Designing an antibody Fv against a WYL domain protein

The target is a WYL domain-containing protein from Microscilla marina.

Target sequence (residues named without a prefix): MKHSFGLYISETPPETVVLSMNHARAQYFKAQPLFDYDEQHVLIDNEQEFRLQKKLIINYELMMELAKLGASVKVLAPKSLQTQLKQYLAAAMSQYP

Starting Fv (heavy chain H: and light chain L:, each numbered sequentially): VH: EVQLVESGGGLVQPGGSLRLSCAASEFTFSDYYMSWVRQAPGKGLEWVSVIYRAGSTYYADSVKGRFTISRDSSKNTLYLQMNSLRAEDTAVYYCARIDYNTYMDYWGQGTLVTVSS VL: DIQMTQPPSPLFASVGDRVTITCRASQSVYLVMAWYQQKPGKAPKLLIYKTDSLESGVPSRFSGSGSETEFTLTISSLQPDDFATYYCQQFYDGKWTFGQGTKVEIK

This is the structural model for those sequences.
Amino acid sequence: MKHSFGLYISETPPETVVLSMNHARAQYFKAQPLFDYDEQHVLIDNEQEFRLQKKLIINYELMMELAKLGASVKVLAPKSLQTQLKQYLAAAMSQYP
Amino acid sequence: EVQLVESGGGLVQPGGSLRLSCAASEFTFSDYYMSWVRQAPGKGLEWVSVIYRAGSTYYADSVKGRFTISRDSSKNTLYLQMNSLRAEDTAVYYCARIDYNTYMDYWGQGTLVTVSS
Amino acid sequence: DIQMTQPPSPLFASVGDRVTITCRASQSVYLVMAWYQQKPGKAPKLLIYKTDSLESGVPSRFSGSGSETEFTLTISSLQPDDFATYYCQQFYDGKWTFGQGTKVEIK
């Protein structure tokens, strides 16, 4: 019961997620977006920064996808997602000398 | 120099219709988001509507279903079709340009719409 | 929806004063805040974008700051040209929202 569907069927309402990346990294994200978005979700798109805001269900899958991007994308909001991602990456790093 | 010139304002009775125009010069406006913002006499600014580069349109709740934003790229002109007008719609209407950020960097001079019996 | 509140208005000041205008958001999110100046009979003019970035051609006496729910526009030394109404503006969930405005008047 708890494989992928249990986590995905969370009763948690969507939260506002804000992502930031530099211009060079944004080109890769735009070519293969982590999630569907359109122009209403774009806060900034200039020569220095691409910043996205979208209401998303924050679950384990989203956190894992953001972790996969590593330093290429910065989570600006919400603080709960920043905390989860930081804890995950710190635990992973602690496995290596 | 970027310029935006609104026109089409005037006096209209409640329930009537009016179409505003905004002529743009010195830029290709289909490369930008374009917006209407209004200001009732003695009051603050209120966002009305936006048209994005891809042509998607969005509206403030107060005008949704009554107003339609559109553009004609060949004439570099933005439009606002206002139907079922109410006294509360009385305002100076500005057209504004938004680049790839969410800030209105250029504004027109405004056109006055008065809805009165 | 996020509401923006700008108390108080009018704000009375003299040339040379340090003037601080506040703008408060109804909820704590990472907002994209802008500030506009408007003089009577004129269209608004962008001063500050991205909370603290100065628009080109705007005098350096203007600055912006803030985070979360509280944002400020500061005029370090008020000039005669600065008597005007100032609006904060944010963008959230596809909507632009302005504060009510703060009028700076001569004392």

All structures and changes in binding described here are predictions, and none has been measured.

In CDR-H3, H:Asn101 only grazes target Leu43, Ile44, Asp45 and Asn46, and H:Tyr103 makes no lasting target contact. What do H:N101Y and H:Y103L do together?

They are predicted to be severely damaging, so the starting design remains the reference, the best design so far. The mutant cannot be placed reliably on the target, and neither mutation can be singled out.

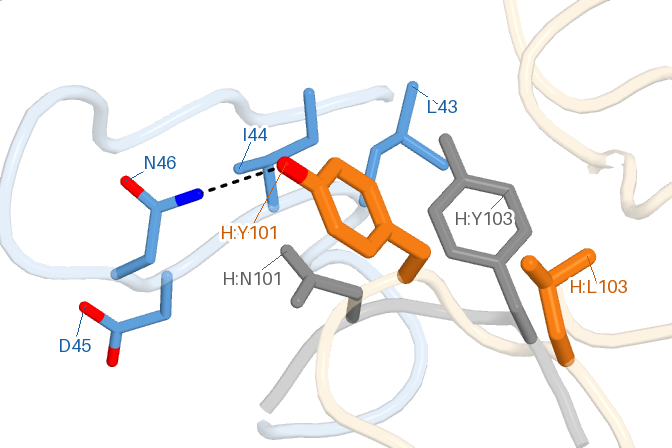
H:N101Y and H:Y103L beside target Leu43 to Asn46, with old side chains gray, new ones orange and target residues blue. In every panel, a dashed line is a polar contact in that particular model; the text follows the consensus of the predictions, so the two can differ.

H:Thr102 rests against Leu43, and their backbones share a hydrogen bond. How does H:T102F fare?

It is expected to reduce affinity sharply and is dropped. No dependable binding mode emerges, perhaps because a phenyl ring cannot fit where the two backbones come so close.

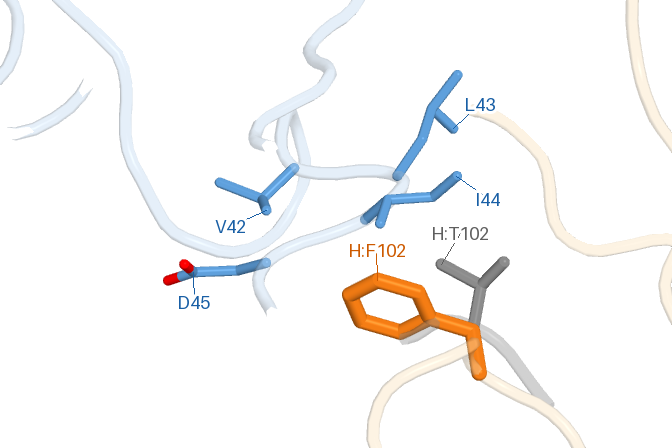
H:T102F with target Val42 to Asp45.

What about H:N101L alone, replacing the asparagine that skims Leu43 to Asn46?

Severe damage is predicted, and the reference stands. The mutant's placement is uncertain, but the result suggests that this asparagine's polarity or shape matters more than its light contacts imply.

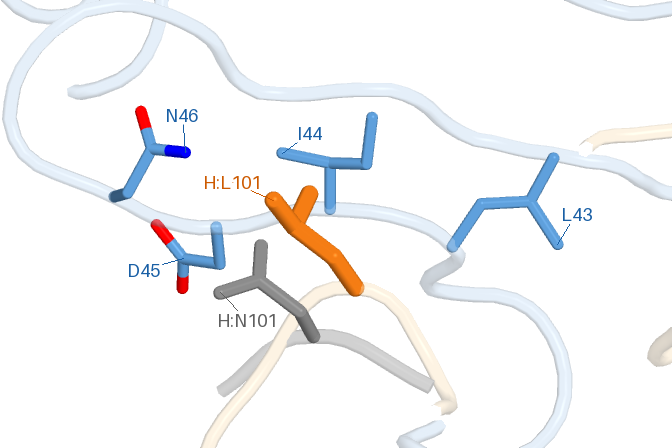
H:N101L laid onto the reference pose, near target Leu43 to Asn46.

In CDR-L3, L:Phe91 lies against Leu43. What follows from adding a hydroxyl with L:F91Y?

This mutation is expected to enhance affinity, and the mutant becomes the reference. The ring keeps Leu43 and also meets Gln40, whose backbone forms a hydrogen bond with the hydroxyl. Adding a polar anchor while preserving hydrophobic contact probably explains the gain. Elsewhere, L:Tyr30 picks up Val18 and L:Asp93 stops packing against Lys55.

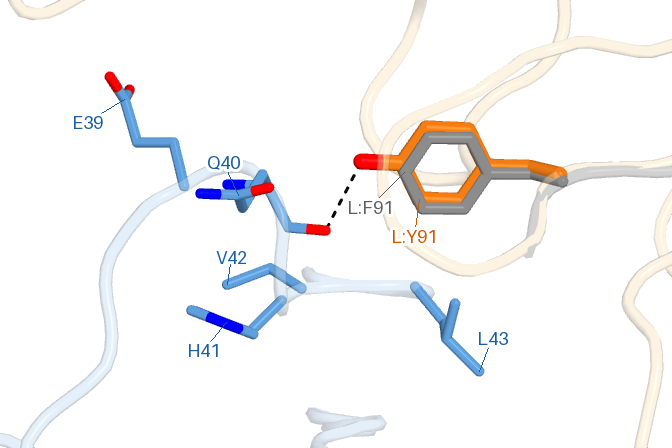
L:F91Y with target Glu39 to Leu43.

H:Tyr100 now leans on Asp45 and Asn46, with a backbone-to-backbone hydrogen bond to Asp45, while H:Thr102 touches Leu43 and bonds to its backbone. What is the effect of H:Y100G with H:T102N?

The pair is predicted to be advantageous and is carried forward. Glycine keeps the Asp45 bond, which needs no side chain, and H:Asn102 hydrogen-bonds to the backbones of both Val42 and Leu43. An amide may suit this exposed backbone, and glycine may help the loop settle, but their contributions cannot be separated.

The light chain adjusts too. L:Tyr92 gains a hydrogen bond to Gln53, and L:Asp93 trades its backbone bond to Gln53 for side-chain bonds to Gln40 and Gln53. Both let go of Lys55, at the cost of a salt bridge.

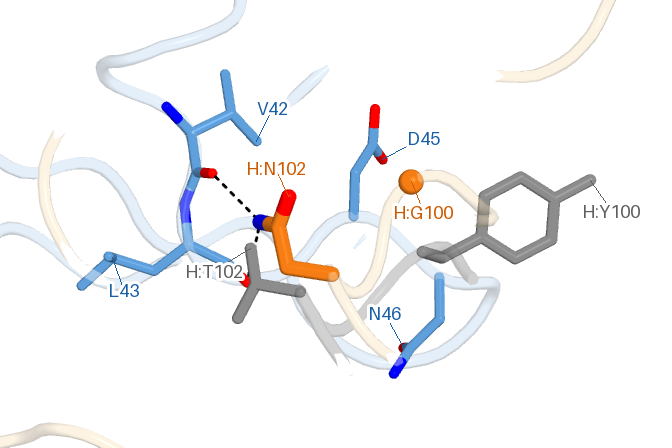
H:Y100G and H:T102N with target Val42, Leu43, Asp45 and Asn46.

L:Leu31 contacts Leu43, and L:Tyr92 lies against Thr16 and Gln53, hydrogen-bonding to each. What happens when L:L31G and L:Y92S shrink both side chains?

Affinity is expected to be enhanced, making this the new reference. Glycine only brushes Leu43 and Arg51, serine keeps just the Gln53 bond, and L:Asp93 loses its own bond to Gln53. These thinner contacts do not explain the gain, which could come from either mutation or both.

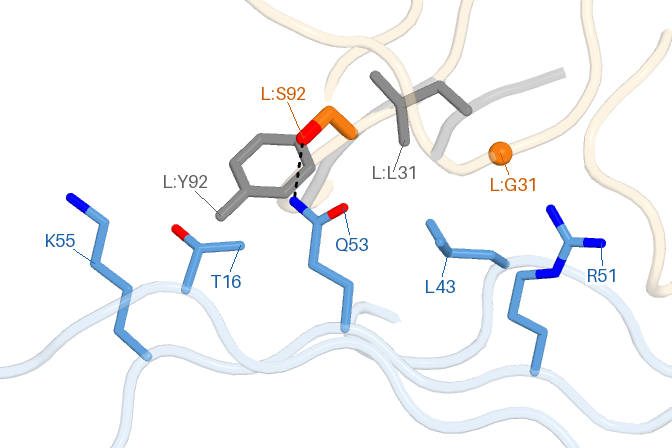
L:L31G and L:Y92S with target Thr16, Leu43, Arg51, Gln53 and Lys55.

The amide of H:Asn102 bonds to the backbones of Val42 and Leu43. How does H:N102I compare?

It is predicted to be highly damaging and is not kept. Isoleucine sits against Leu43, but its side chain cannot form hydrogen bonds, the likely cause of the loss. A new salt bridge from H:Arg53 to Asp45 does not make up for it.

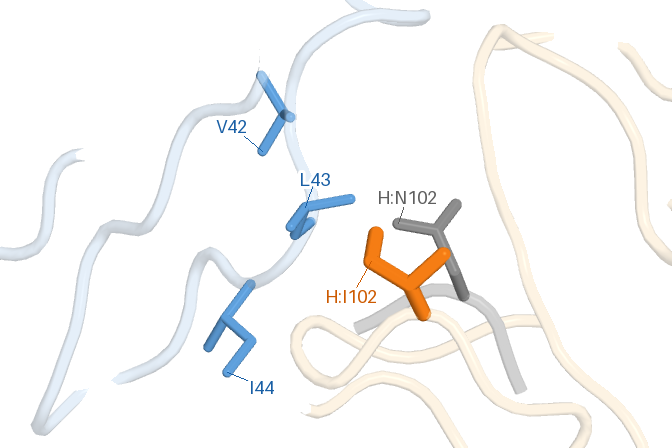
H:N102I with target Val42, Leu43 and Ile44.

H:Tyr52 in CDR-H2 presses against Glu39 and Gln40, while L:Lys95 has no regular partner on the target. What comes of H:Y52W with L:K95R?

The pair is predicted to be tolerated without benefit, leaving the reference unchanged. Tryptophan covers the same residues as tyrosine, and arginine, like lysine, finds no stable contact.

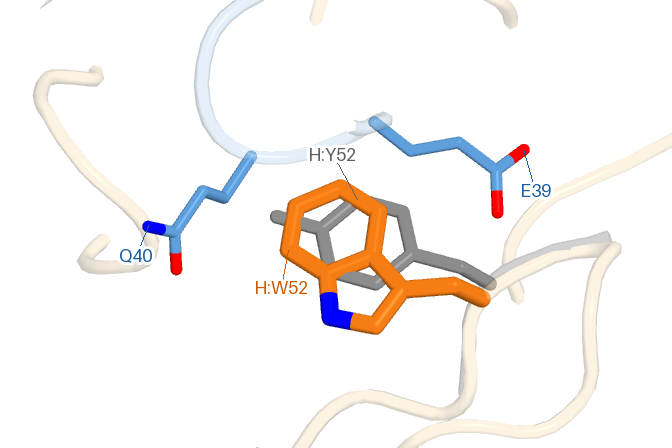
H:Y52W with target Glu39 and Gln40.

H:Ala54 hydrogen-bonds to Glu39 through its backbone, and L:Thr51 does not consistently touch the target. Do H:A54S and L:T51I alter binding?

Little change in affinity is expected, and neither is kept. Serine adds a side-chain bond to Glu39, while L:Lys50 ends up near Arg51, another positive charge. These effects may cancel, or both may be small.

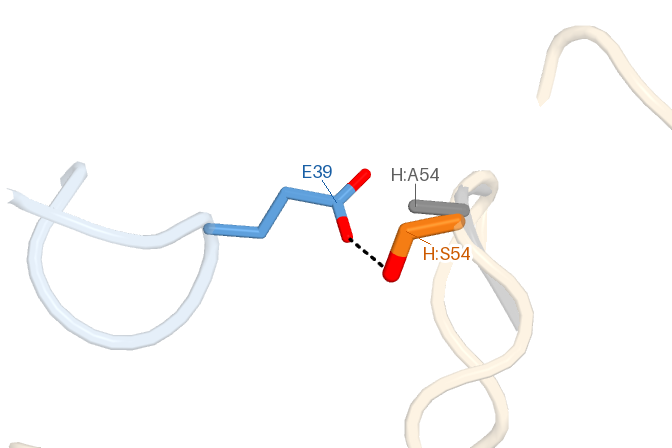
H:A54S with target Glu39.

What does H:Y52W do by itself, swapping the ring that meets Glu39 and Gln40?

It is predicted to be neutral, so tyrosine stays. The same contacts persist, suggesting that either aromatic ring supplies enough surface.

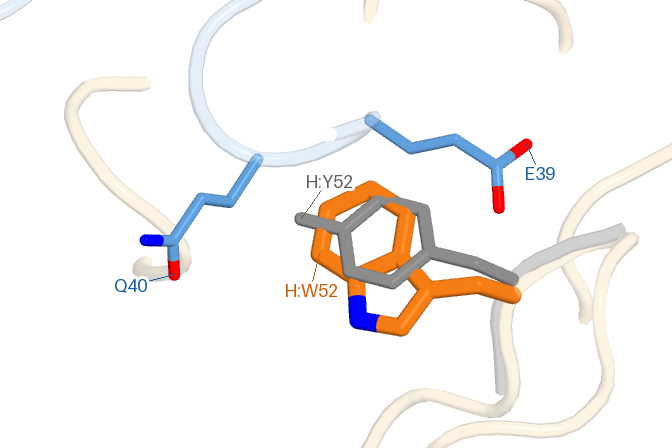
H:Y52W beside target Glu39 and Gln40.

In the current reference, H:Asn101 hydrogen-bonds to Asn46 and the backbone of Asp45. L:Tyr30 touches Val18 and Ala77, and its backbone bonds to Arg51. Where do H:N101M and L:Y30V lead?

They are expected to reduce affinity and are discarded. Methionine exchanges the hydrogen bonds for contact with Ile44. Valine retains Val18 and the Arg51 bond but touches Leu76 instead of Ala77, and L:Lys50 approaches Arg51. Losing the amide is a plausible cause, in line with H:N101L, though L:Y30V may contribute.

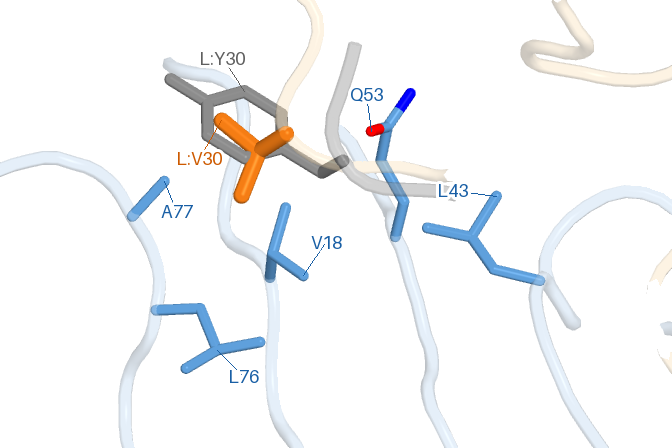
L:Y30V with target Val18, Leu43, Gln53, Leu76 and Ala77.

H:Ala54 holds Glu39 through a backbone bond. What is the result of H:A54S alone?

The mutation is predicted to be tolerated but no better, and the reference holds. Serine keeps that bond and adds one from its hydroxyl, which may only repay the cost of displacing water.

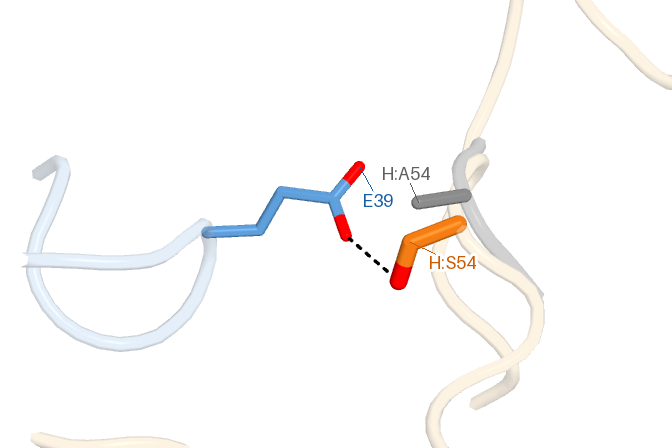
H:A54S beside target Glu39.

H:Arg53 makes a salt bridge and a backbone hydrogen bond with Glu39, and L:Gly31 scarcely reaches Leu43 and Arg51. How does a mutant with H:R53D and L:G31I behave?

A large reduction in affinity is expected, and the mutant is set aside. It has no trustworthy modelled pose. Aspartate would plausibly repel Glu39, and isoleucine could crowd CDR-L1, but the pair does not reveal which matters more.

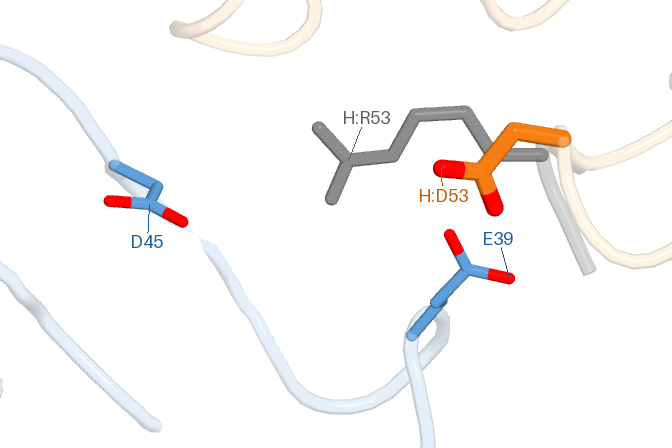
H:R53D laid onto the reference pose, with target Glu39 and Asp45.

Between them, H:Asn101 and H:Asn102 bond to Asn46 and the backbones of Val42, Leu43 and Asp45. What if H:N101F and H:N102V replace both?

The combination is predicted to be very damaging, so both asparagines remain. Phenylalanine meets Ile44 and valine meets Leu43, while L:Lys50 again nears Arg51. Although this stretch carries hydrophobic side chains, touching them seems a poor substitute for the lost hydrogen bonds.

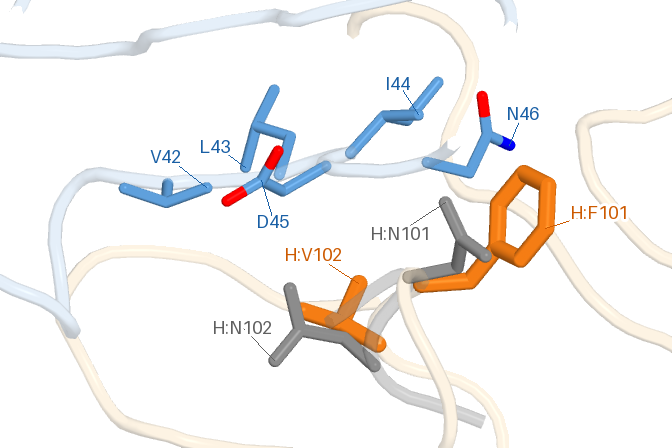
H:N101F and H:N102V with target Val42 to Asn46.

L:Met33 lacks a persistent target contact, whereas H:Ala54 has its backbone bond to Glu39. What does H:A54S with L:M33L bring?

Predicted affinity stays about level, and the reference is retained. Serine again adds its bond to Glu39, and leucine does not engage the target.

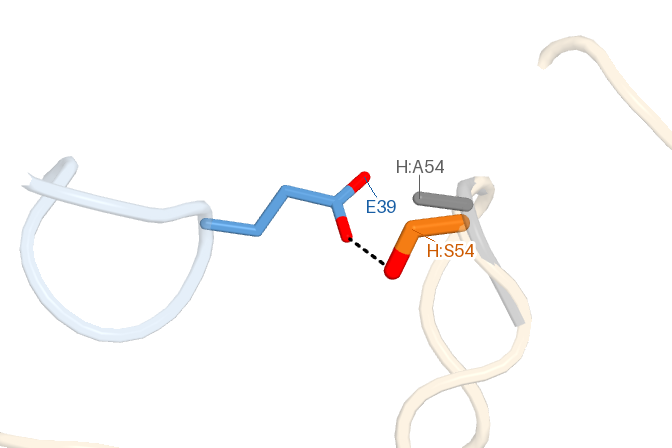
H:A54S and target Glu39.

L:Asp52 likewise has no settled contact. What if L:D52T accompanies H:A54S, next to Glu39?

This pair is predicted to be tolerated, with no gain to carry forward. The extra serine bond recurs and threonine finds no partner, so the charge at L:Asp52 appears unimportant.

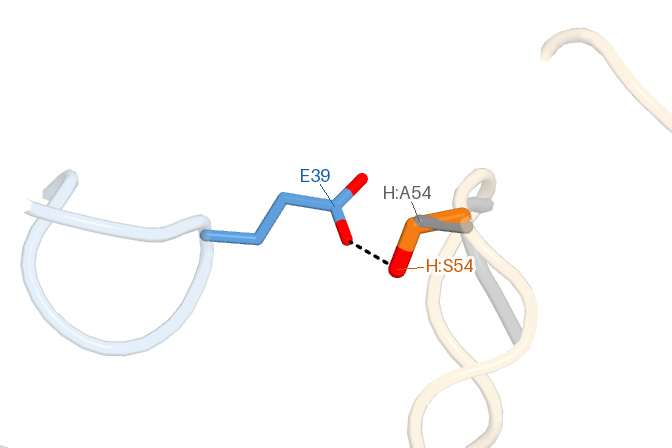
H:A54S near target Glu39.

L:Ser92 hydrogen-bonds to Gln53. How does L:S92N affect the design?

Affinity is expected to be essentially unchanged, and serine stays. Asparagine also bonds to Gln53, so either small polar residue seems to serve.

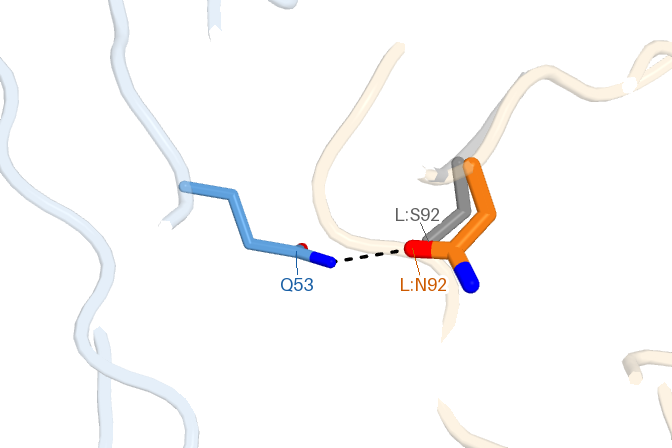
L:S92N with target Gln53.

The best design overall carries H:Y100G, H:T102N, L:L31G, L:F91Y and L:Y92S, which together are expected to enhance affinity greatly over the start.

Its sequence is: VH: EVQLVESGGGLVQPGGSLRLSCAASEFTFSDYYMSWVRQAPGKGLEWVSVIYRAGSTYYADSVKGRFTISRDSSKNTLYLQMNSLRAEDTAVYYCARIDGNNYMDYWGQGTLVTVSS VL: DIQMTQPPSPLFASVGDRVTITCRASQSVYGVMAWYQQKPGKAPKLLIYKTDSLESGVPSRFSGSGSETEFTLTISSLQPDDFATYYCQQYSDGKWTFGQGTKVEIK

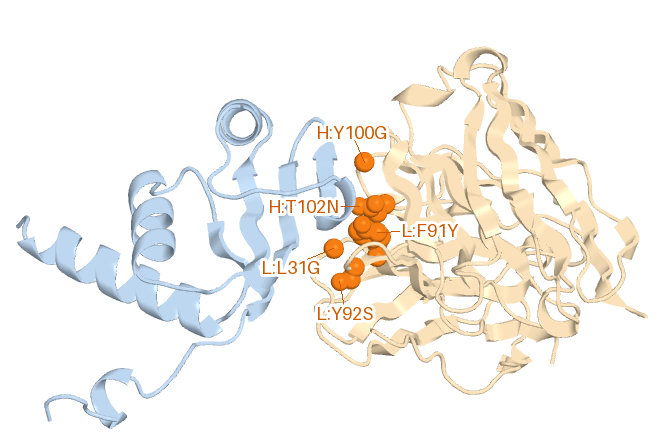
The final complex, with the target pale blue, the binder pale orange and side chains that differ from the start as orange spheres.

The predictions favor a binder that hydrogen-bonds along the target's Gln40 to Asn46 stretch, especially to its backbone. H:Asn101 and H:Asn102 supply compact amides, H:Gly100 contributes through its own backbone, and L:Tyr91 bonds to Gln40 while its ring covers Leu43.

Around this core, the favored design keeps an aromatic ring at H:Tyr52, a positive H:Arg53 facing Glu39, H:Tyr58 on Gln40, and L:Tyr30 against Val18 and Ala77, although the last three are never varied alone. Small residues are preferred as a pair at L:Gly31 and L:Ser92, with asparagine also accepted at the latter.

The predictions argue against hydrophobic replacements for H:Asn101 or H:Asn102, and against combining an acid opposite Glu39 with bulk at L:Gly31. An extra hydrogen bond to Glu39 offers no predicted benefit, nor do the light-chain mutations tried outside the contact surface.